# Mutating a minibinder against bS18-alanine N-acetyltransferase

The target is the bacterial [ribosomal protein bS18]-alanine N-acetyltransferase.

Target sequence: MGEEISIRLMDIGDIDGVMAVEEDCFPVPWSRGAFVNELQANQFAYYLVAEAGERIIGYCGVWVIIDEAHITNIAVHSDFRRKGIGEALLTAGLELARTFGAKKLTLEVRVSNKAAQRMYEKHGFERGGVRKRYYTDNQEDAQIMWVMME

Starting binder sequence: QRGKITVEVNKFSENITVDVDVRREGYRFHVRVRIIFRNVPLARVRILIKVRVKGGESKMVILPPRGPEVIVDVTIPAPDPDADFEVFVLIR

The two are predicted to dock like this:
Amino acid sequence: MGEEISIRLMDIGDIDGVMAVEEDCFPVPWSRGAFVNELQANQFAYYLVAEAGERIIGYCGVWVIIDEAHITNIAVHSDFRRKGIGEALLTAGLELARTFGAKKLTLEVRVSNKAAQRMYEKHGFERGGVRKRYYTDNQEDAQIMWVMME
Amino acid sequence: QRGKITVEVNKFSENITVDVDVRREGYRFHVRVRIIFRNVPLARVRILIKVRVKGGESKMVILPPRGPEVIVDVTIPAPDPDADFEVFVLIR
């Protein structure tokens, strides 16, 4: 329960734990096969996990394409929210992207998710355009946000 | 036109067709990406398209598919007539 939180690269053995987080966070989760494919086949993809003891409690996916990166997702199990884990995953994702040569990183966030938007702004993200009806579950707009690395 | 096209399809790859057409018109490249999804659940699918002119500009777009056929047109400045292009299409 009060075990130390660590963040590390995701590997294939983590996927059952990642699926538990995914199913907690999303009404329409990625399949197990989608995560396997990201780890084994996508040359641009890098995934991180957050763990408490032996439990996977969050993950972050990053695509790095030459000089630009994109966060595919940051997910934290609902039992562990509001404990700074999302921010720790973001920070690790930014450092990973910078290490692999990204000069700029982008993401999308629901326009209604003001807490996540404030967290991103705290880390130097600026607001870009708005993608209308981006989220297919409720037709919500996405706020594009970006940060220059270095 | 010399260029590189990289396509990464992370799931249902045999059910997804990606066609990329690149043409130069004056000082621009026009890139059309056509994606066909056959019997693919689309709810969490995202398409990333990055077009880069070596030594020039870069554009990156990310979108959900709205149906089984997606057409994305990207125009990018290419003032150097000898410029190479790179197109990346990633589907997750």

All structures and effects on binding described here are a prediction model's estimates, not measurements.

## K11V

Q: What happens when the binder's loop lysine K11 becomes valine?

A: The mutation is predicted to be strongly beneficial. Lysine only grazes target A34 and N37, whereas V11 hydrogen-bonds to N37 through its backbone. Binder F12 also meets N37, and binder N10 and A43 gain hydrogen bonds to target A41 and T136, respectively, although binder T6 leaves target F44. Valine may help by reseating the loop. This variant becomes the parent sequence, on which further mutations are made.

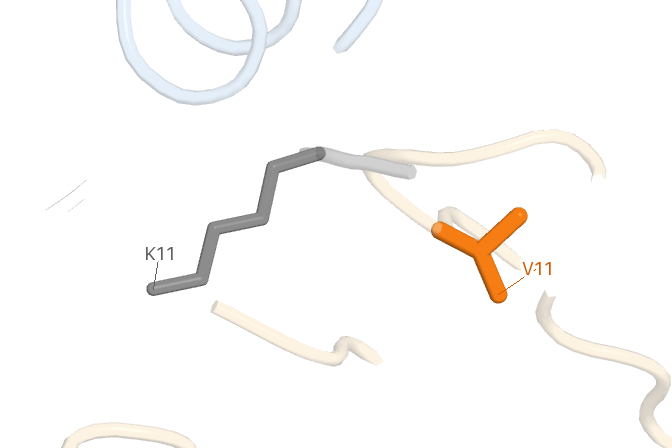
K11V, with the old binder overlaid on the new pose, the old side chain gray and the new one orange; target residues, blue in close-ups, are too distant to appear here. Each close-up shows one of several predicted models, with close polar atoms joined by dashes; the text goes by what most predictions agree on, which may be fewer bonds.

## E8Y

Q: How does tyrosine compare with glutamate at binder position 8, in strand 1?

A: Tyrosine is predicted to be beneficial. It gives up a hydrogen bond to target Q43 and stays against target F44, whose ring probably favors an aromatic neighbor over a carboxylate. E8Y joins the parent sequence.

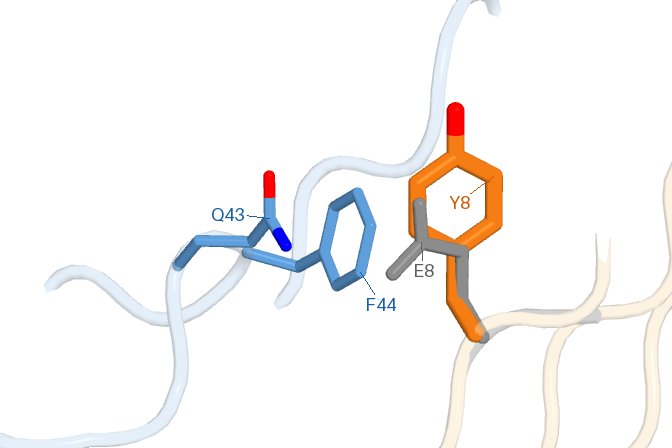
E8Y beside target Q43 and F44.

## F85L

Q: What does trimming F85 to leucine do in binder strand 7?

A: The predicted effect is neutral. Neither residue makes lasting contact with the target, and F85 stays.

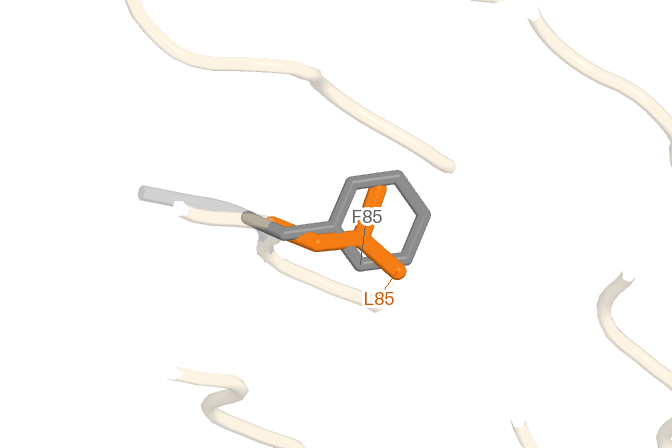
F85L, with no target residue near enough to show.

## R92L

Q: What if the binder's last residue, R92 in strand 7, becomes leucine?

A: This is predicted to be beneficial. Leucine keeps arginine's contacts with target W30, W63 and T72 and adds E38, but loses a hydrogen bond to the T72 backbone. Binder R46 takes over that bond and gains target H70 and W63 while releasing Y134. Binder A43 and R44 shed some contact. A nonpolar side chain plausibly suits the target's tryptophans better, and R92L is carried forward.

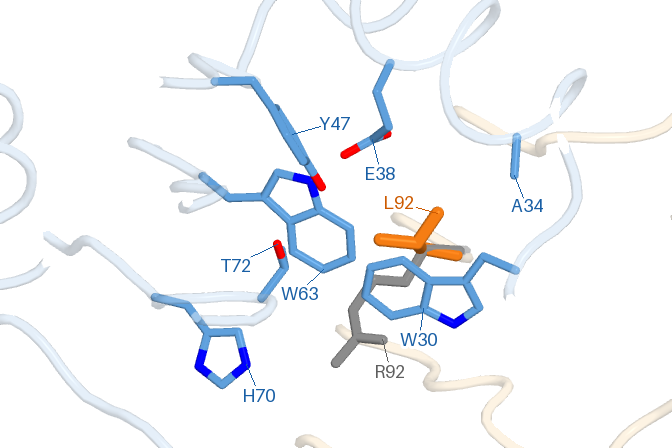
R92L among target W30, E38, W63 and T72.

## L92K

Q: How does lysine fare in place of the binder's new L92?

A: The prediction is deleterious. Lysine touches the same target residues plus Y47, while binder R46 loses target W63 and H70. Even with target E38 nearby, placing a charge against the tryptophans probably costs more than it returns. The parent sequence keeps leucine.

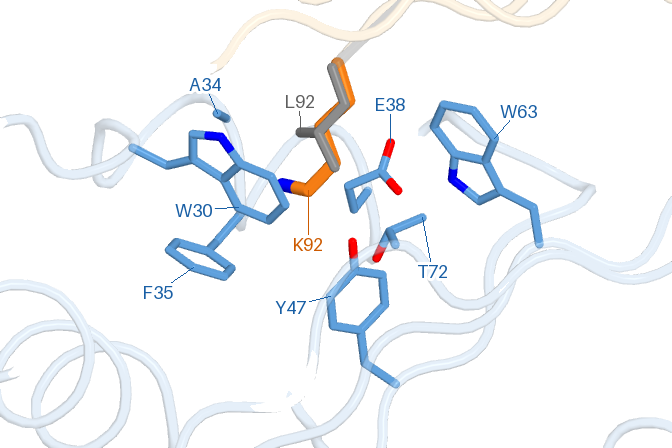
L92K with target W30, E38, Y47 and W63.

## L92F

Q: And phenylalanine at binder position 92?

A: It is predicted to be strongly deleterious. The ring meets target W30, W63 and T72 but no longer E38. Elsewhere, some earlier contacts return, but binder V11 and R44 lose their backbone hydrogen bonds to target N37 and W30, and binder F12 leaves target A34. The larger, rigid ring may push these loops out of place, so being hydrophobic seems insufficient. L92 stays.

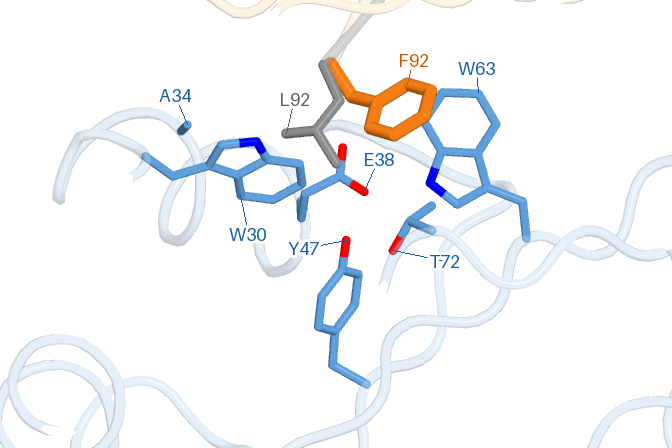
L92F with target W30, A34, E38, W63 and T72.

## R66K

Q: What follows from exchanging the binder's loop residue R66 for lysine?

A: The exchange is predicted to be neutral. Arginine hydrogen-bonds to the backbones of target K132 and R133 and rests against R133. Lysine retains only the R133 bond, and binder R46 gains one to the target's I71 backbone. The parent sequence is unchanged.

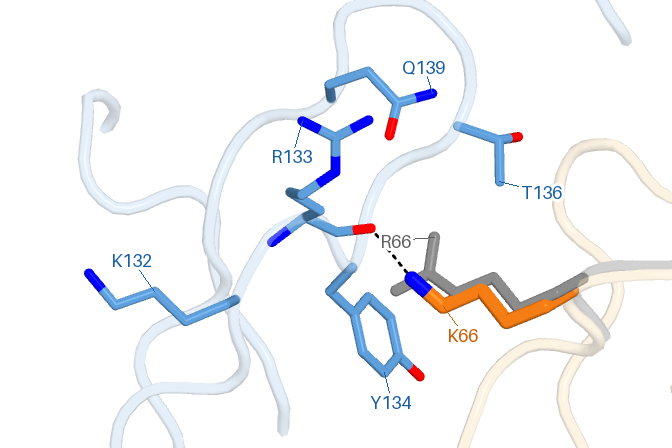
R66K near target K132, R133 and Y134.

## R52K

Q: How does the same exchange play out at R52, in binder strand 4?

A: It too is predicted to be neutral. Both side chains lie against target I66, a contact that apparently does not need arginine's guanidinium group. R52 is retained.

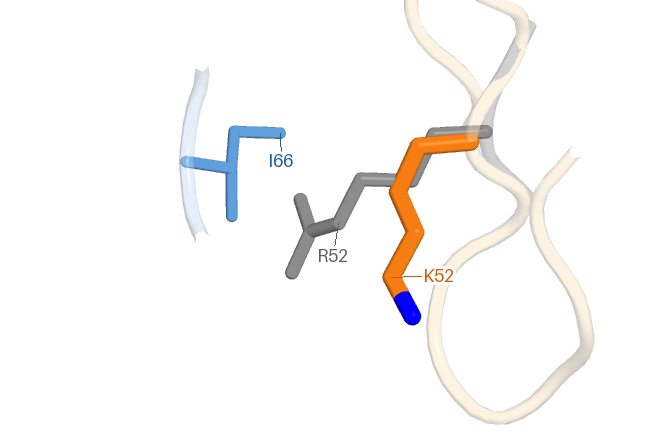
R52K next to target I66.

## N10S

Q: What if N10, in binder strand 1, is shortened to serine?

A: The variant is predicted to be neutral. Serine still hydrogen-bonds to target N37 and touches N42. Asparagine's bond to the target's A41 backbone disappears, seemingly at little cost. The parent sequence keeps N10.

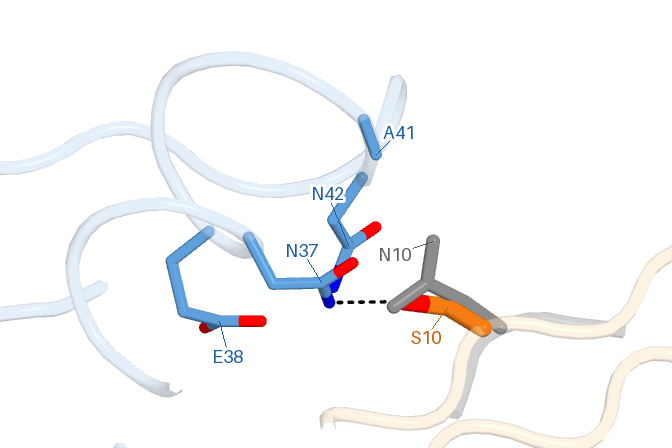
N10S with target N37, A41 and N42.

## F12W

Q: What does enlarging the binder's loop residue F12 to tryptophan do?

A: The effect is predicted to be neutral. Either ring covers target A34 and N37, so the extra bulk finds no new partner. Contacts shift around binder A43, R44 and R46 without an evident net gain, and F12 stays.

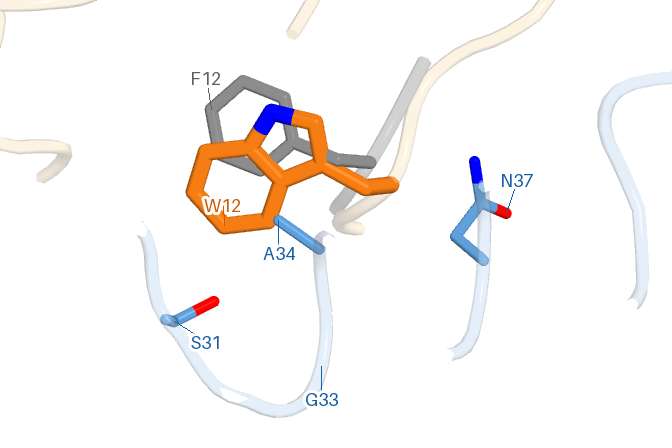
F12W against target A34 and N37.

## R46F

Q: How does phenylalanine compare with R46 in binder strand 4?

A: The mutation is predicted to be neutral. Arginine touches target W63 and T72 and hydrogen-bonds to H70 and the T72 backbone. Phenylalanine cannot make those bonds, but sits against target W30, W63, H70 and T72, perhaps an even trade. It is not adopted.

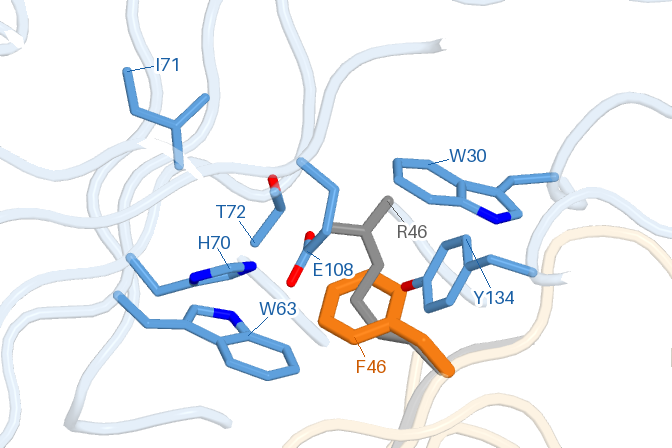
R46F among target W30, W63, H70 and T72.

## F88D

Q: What happens when aspartate replaces F88 in binder strand 7?

A: Aspartate is predicted to be deleterious. Phenylalanine spans target F44, I65 and I66, whereas aspartate reaches only F44. Binder Y8 gains contacts with target A41 and Q43, but these apparently cannot offset uncovering a hydrophobic patch and putting a charge beside it. F88 remains.

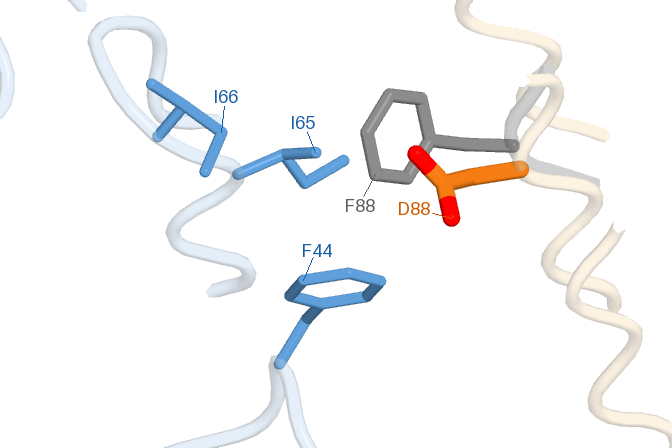
F88D facing target F44, I65 and I66.

## R66N

Q: What about an uncharged asparagine at the binder's loop position 66?

A: The prediction is neutral. Arginine's bonds to target K132 and R133 vanish, and asparagine finds no stable partner. Binder R46 meanwhile trades contact with target W63 for a hydrogen bond to Y134. Together with R66K, this suggests that position 66 contributes little. The parent sequence stands.

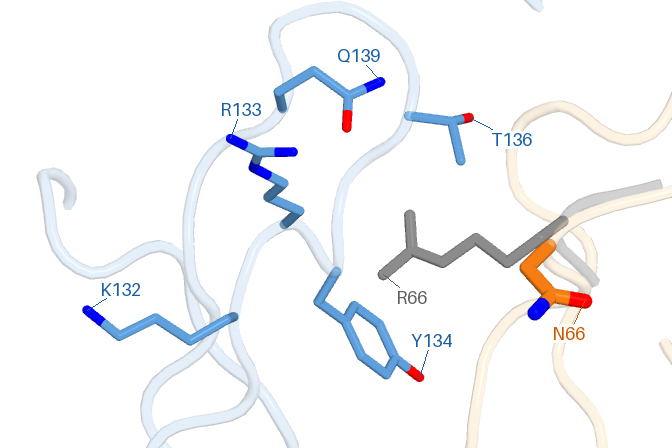
R66N near target K132, R133 and Y134.

## L48I

Q: What results from swapping L48, in binder strand 4, for its isomer isoleucine?

A: The swap is predicted to be deleterious. Leucine contacts target W63, I65 and H70, while isoleucine misses I65. Branching closer to the backbone probably fits this surface less well. Binder R46 also loses target W63, but that occurs in neutral variants too. L48 is kept.

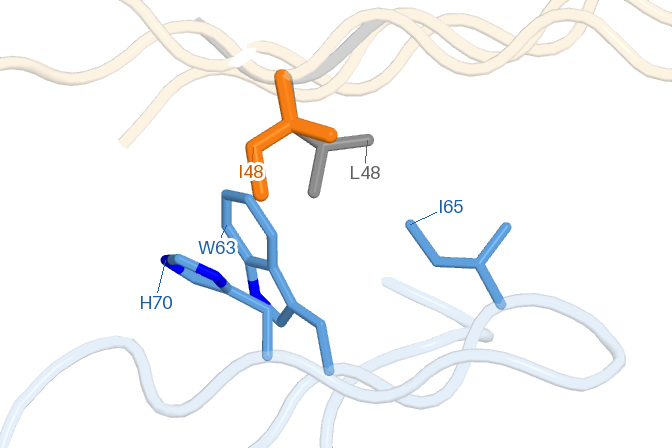
L48I with target W63, I65 and H70.

## R44D

Q: What does reversing the charge of the binder's loop residue R44 with aspartate do?

A: This is predicted to be strongly deleterious. Arginine forms a salt bridge with target E22, lies against F26 and W30, and hydrogen-bonds to V28 and W30. Aspartate manages only contact with W30 and a backbone hydrogen bond to target T136. Binder I62 also loses its bond to target R131. Both arginine's reach and its charge probably matter, and R44 stays.

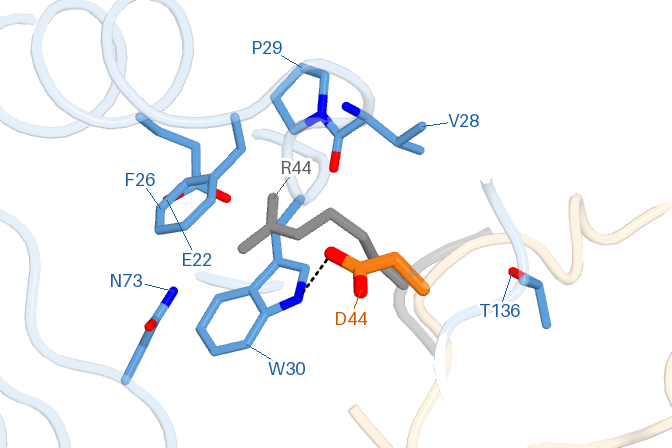
R44D with target E22, F26, V28, W30 and T136.

## M60R

Q: How does arginine fare in place of M60, in binder strand 5?

A: It is predicted to be neutral. Methionine touches target E68, whereas arginine hydrogen-bonds to target T106 and the A69 backbone. Binder R46 loses contacts with target W63, H70 and T72, which may cancel any gain. M60 is retained.

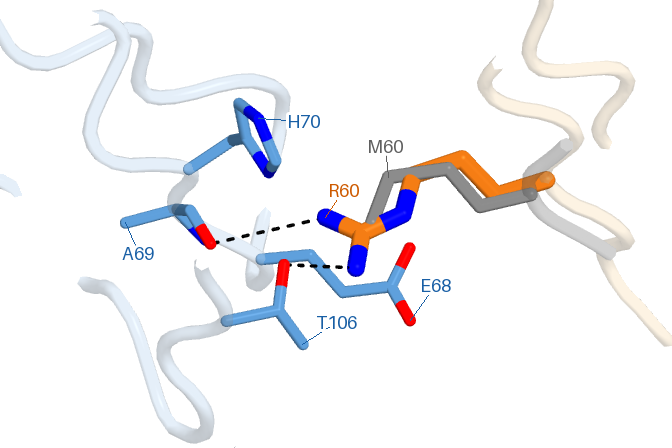
M60R beside target E68, A69 and T106.

## R46N

Q: What if binder R46 shrinks to asparagine?

A: The predicted outcome is neutral. Contacts with target W63, H70 and T72 give way to a hydrogen bond to Y134. The contacts alone do not explain why this costs so little. The parent sequence keeps R46.

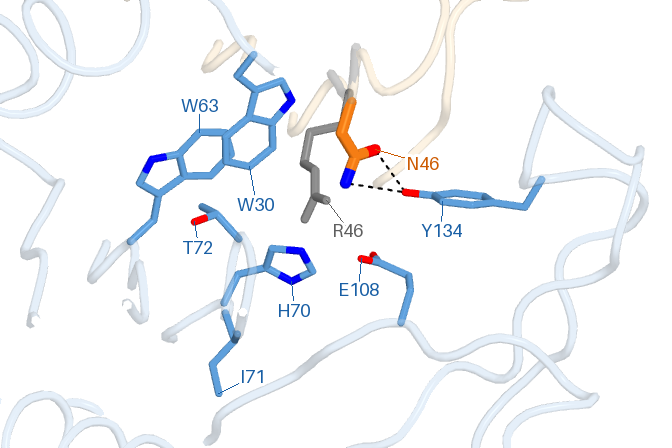
R46N with target W63, H70, T72 and Y134.

## R46W

Q: How does tryptophan do at binder position 46?

A: Tryptophan is predicted to be deleterious. It touches target W63, H70 and T72 without arginine's hydrogen bonds, while binder I62 gains contact with target R131 and Y134. Phenylalanine and asparagine lose the same bonds without penalty, so tryptophan's bulk is the likelier cause. It is not carried forward.

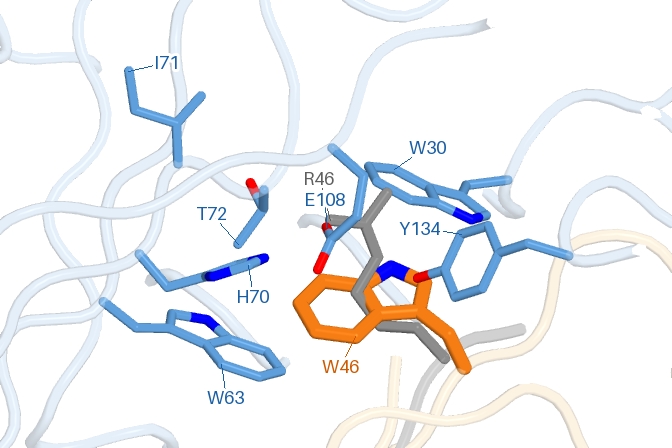
R46W among target W63, H70, T72 and Y134.

## The final design: E8Y+K11V+R92L

The best design carries E8Y+K11V+R92L. Together these mutations are predicted to be strongly beneficial relative to the start, and the interface is modelled with confidence.

Final binder sequence: QRGKITVYVNVFSENITVDVDVRREGYRFHVRVRIIFRNVPLARVRILIKVRVKGGESKMVILPPRGPEVIVDVTIPAPDPDADFEVFVLIL

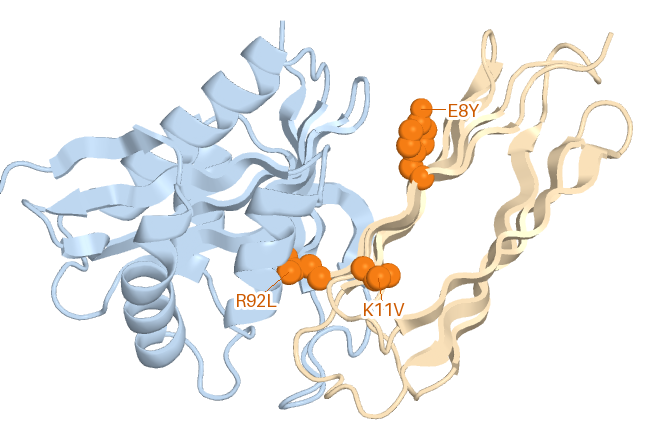
The final complex, with the target pale blue, the binder pale orange and the side chains of E8Y+K11V+R92L as orange spheres.

## What this target wants from a binder

The predictions favor well-fitted nonpolar side chains along the binder's strands. Aromatic Y8 and F88 meet target F44, and F88, L90 and L48 together cover target W63, I65 and I66. At binder position 92, beside target W30 and W63, leucine is preferred to arginine, lysine or phenylalanine.

In the binder's loops, they favor arginine at 44, reaching target E22 and F26, and valine at 11, with its backbone bonded to target N37. Binder K50 forms salt bridges with target D67 and E68, but its importance is untested. Binder positions 10, 12, 52, 60, 66 and 85 tolerate the mutations tried, and 46 accepts arginine, phenylalanine or asparagine.

The predictions argue against aspartate at binder positions 44 and 88, positive charge or a phenyl ring at 92, isoleucine at 48 and tryptophan at 46. On this target's hydrophobic surface, a side chain's shape appears to matter alongside its chemistry.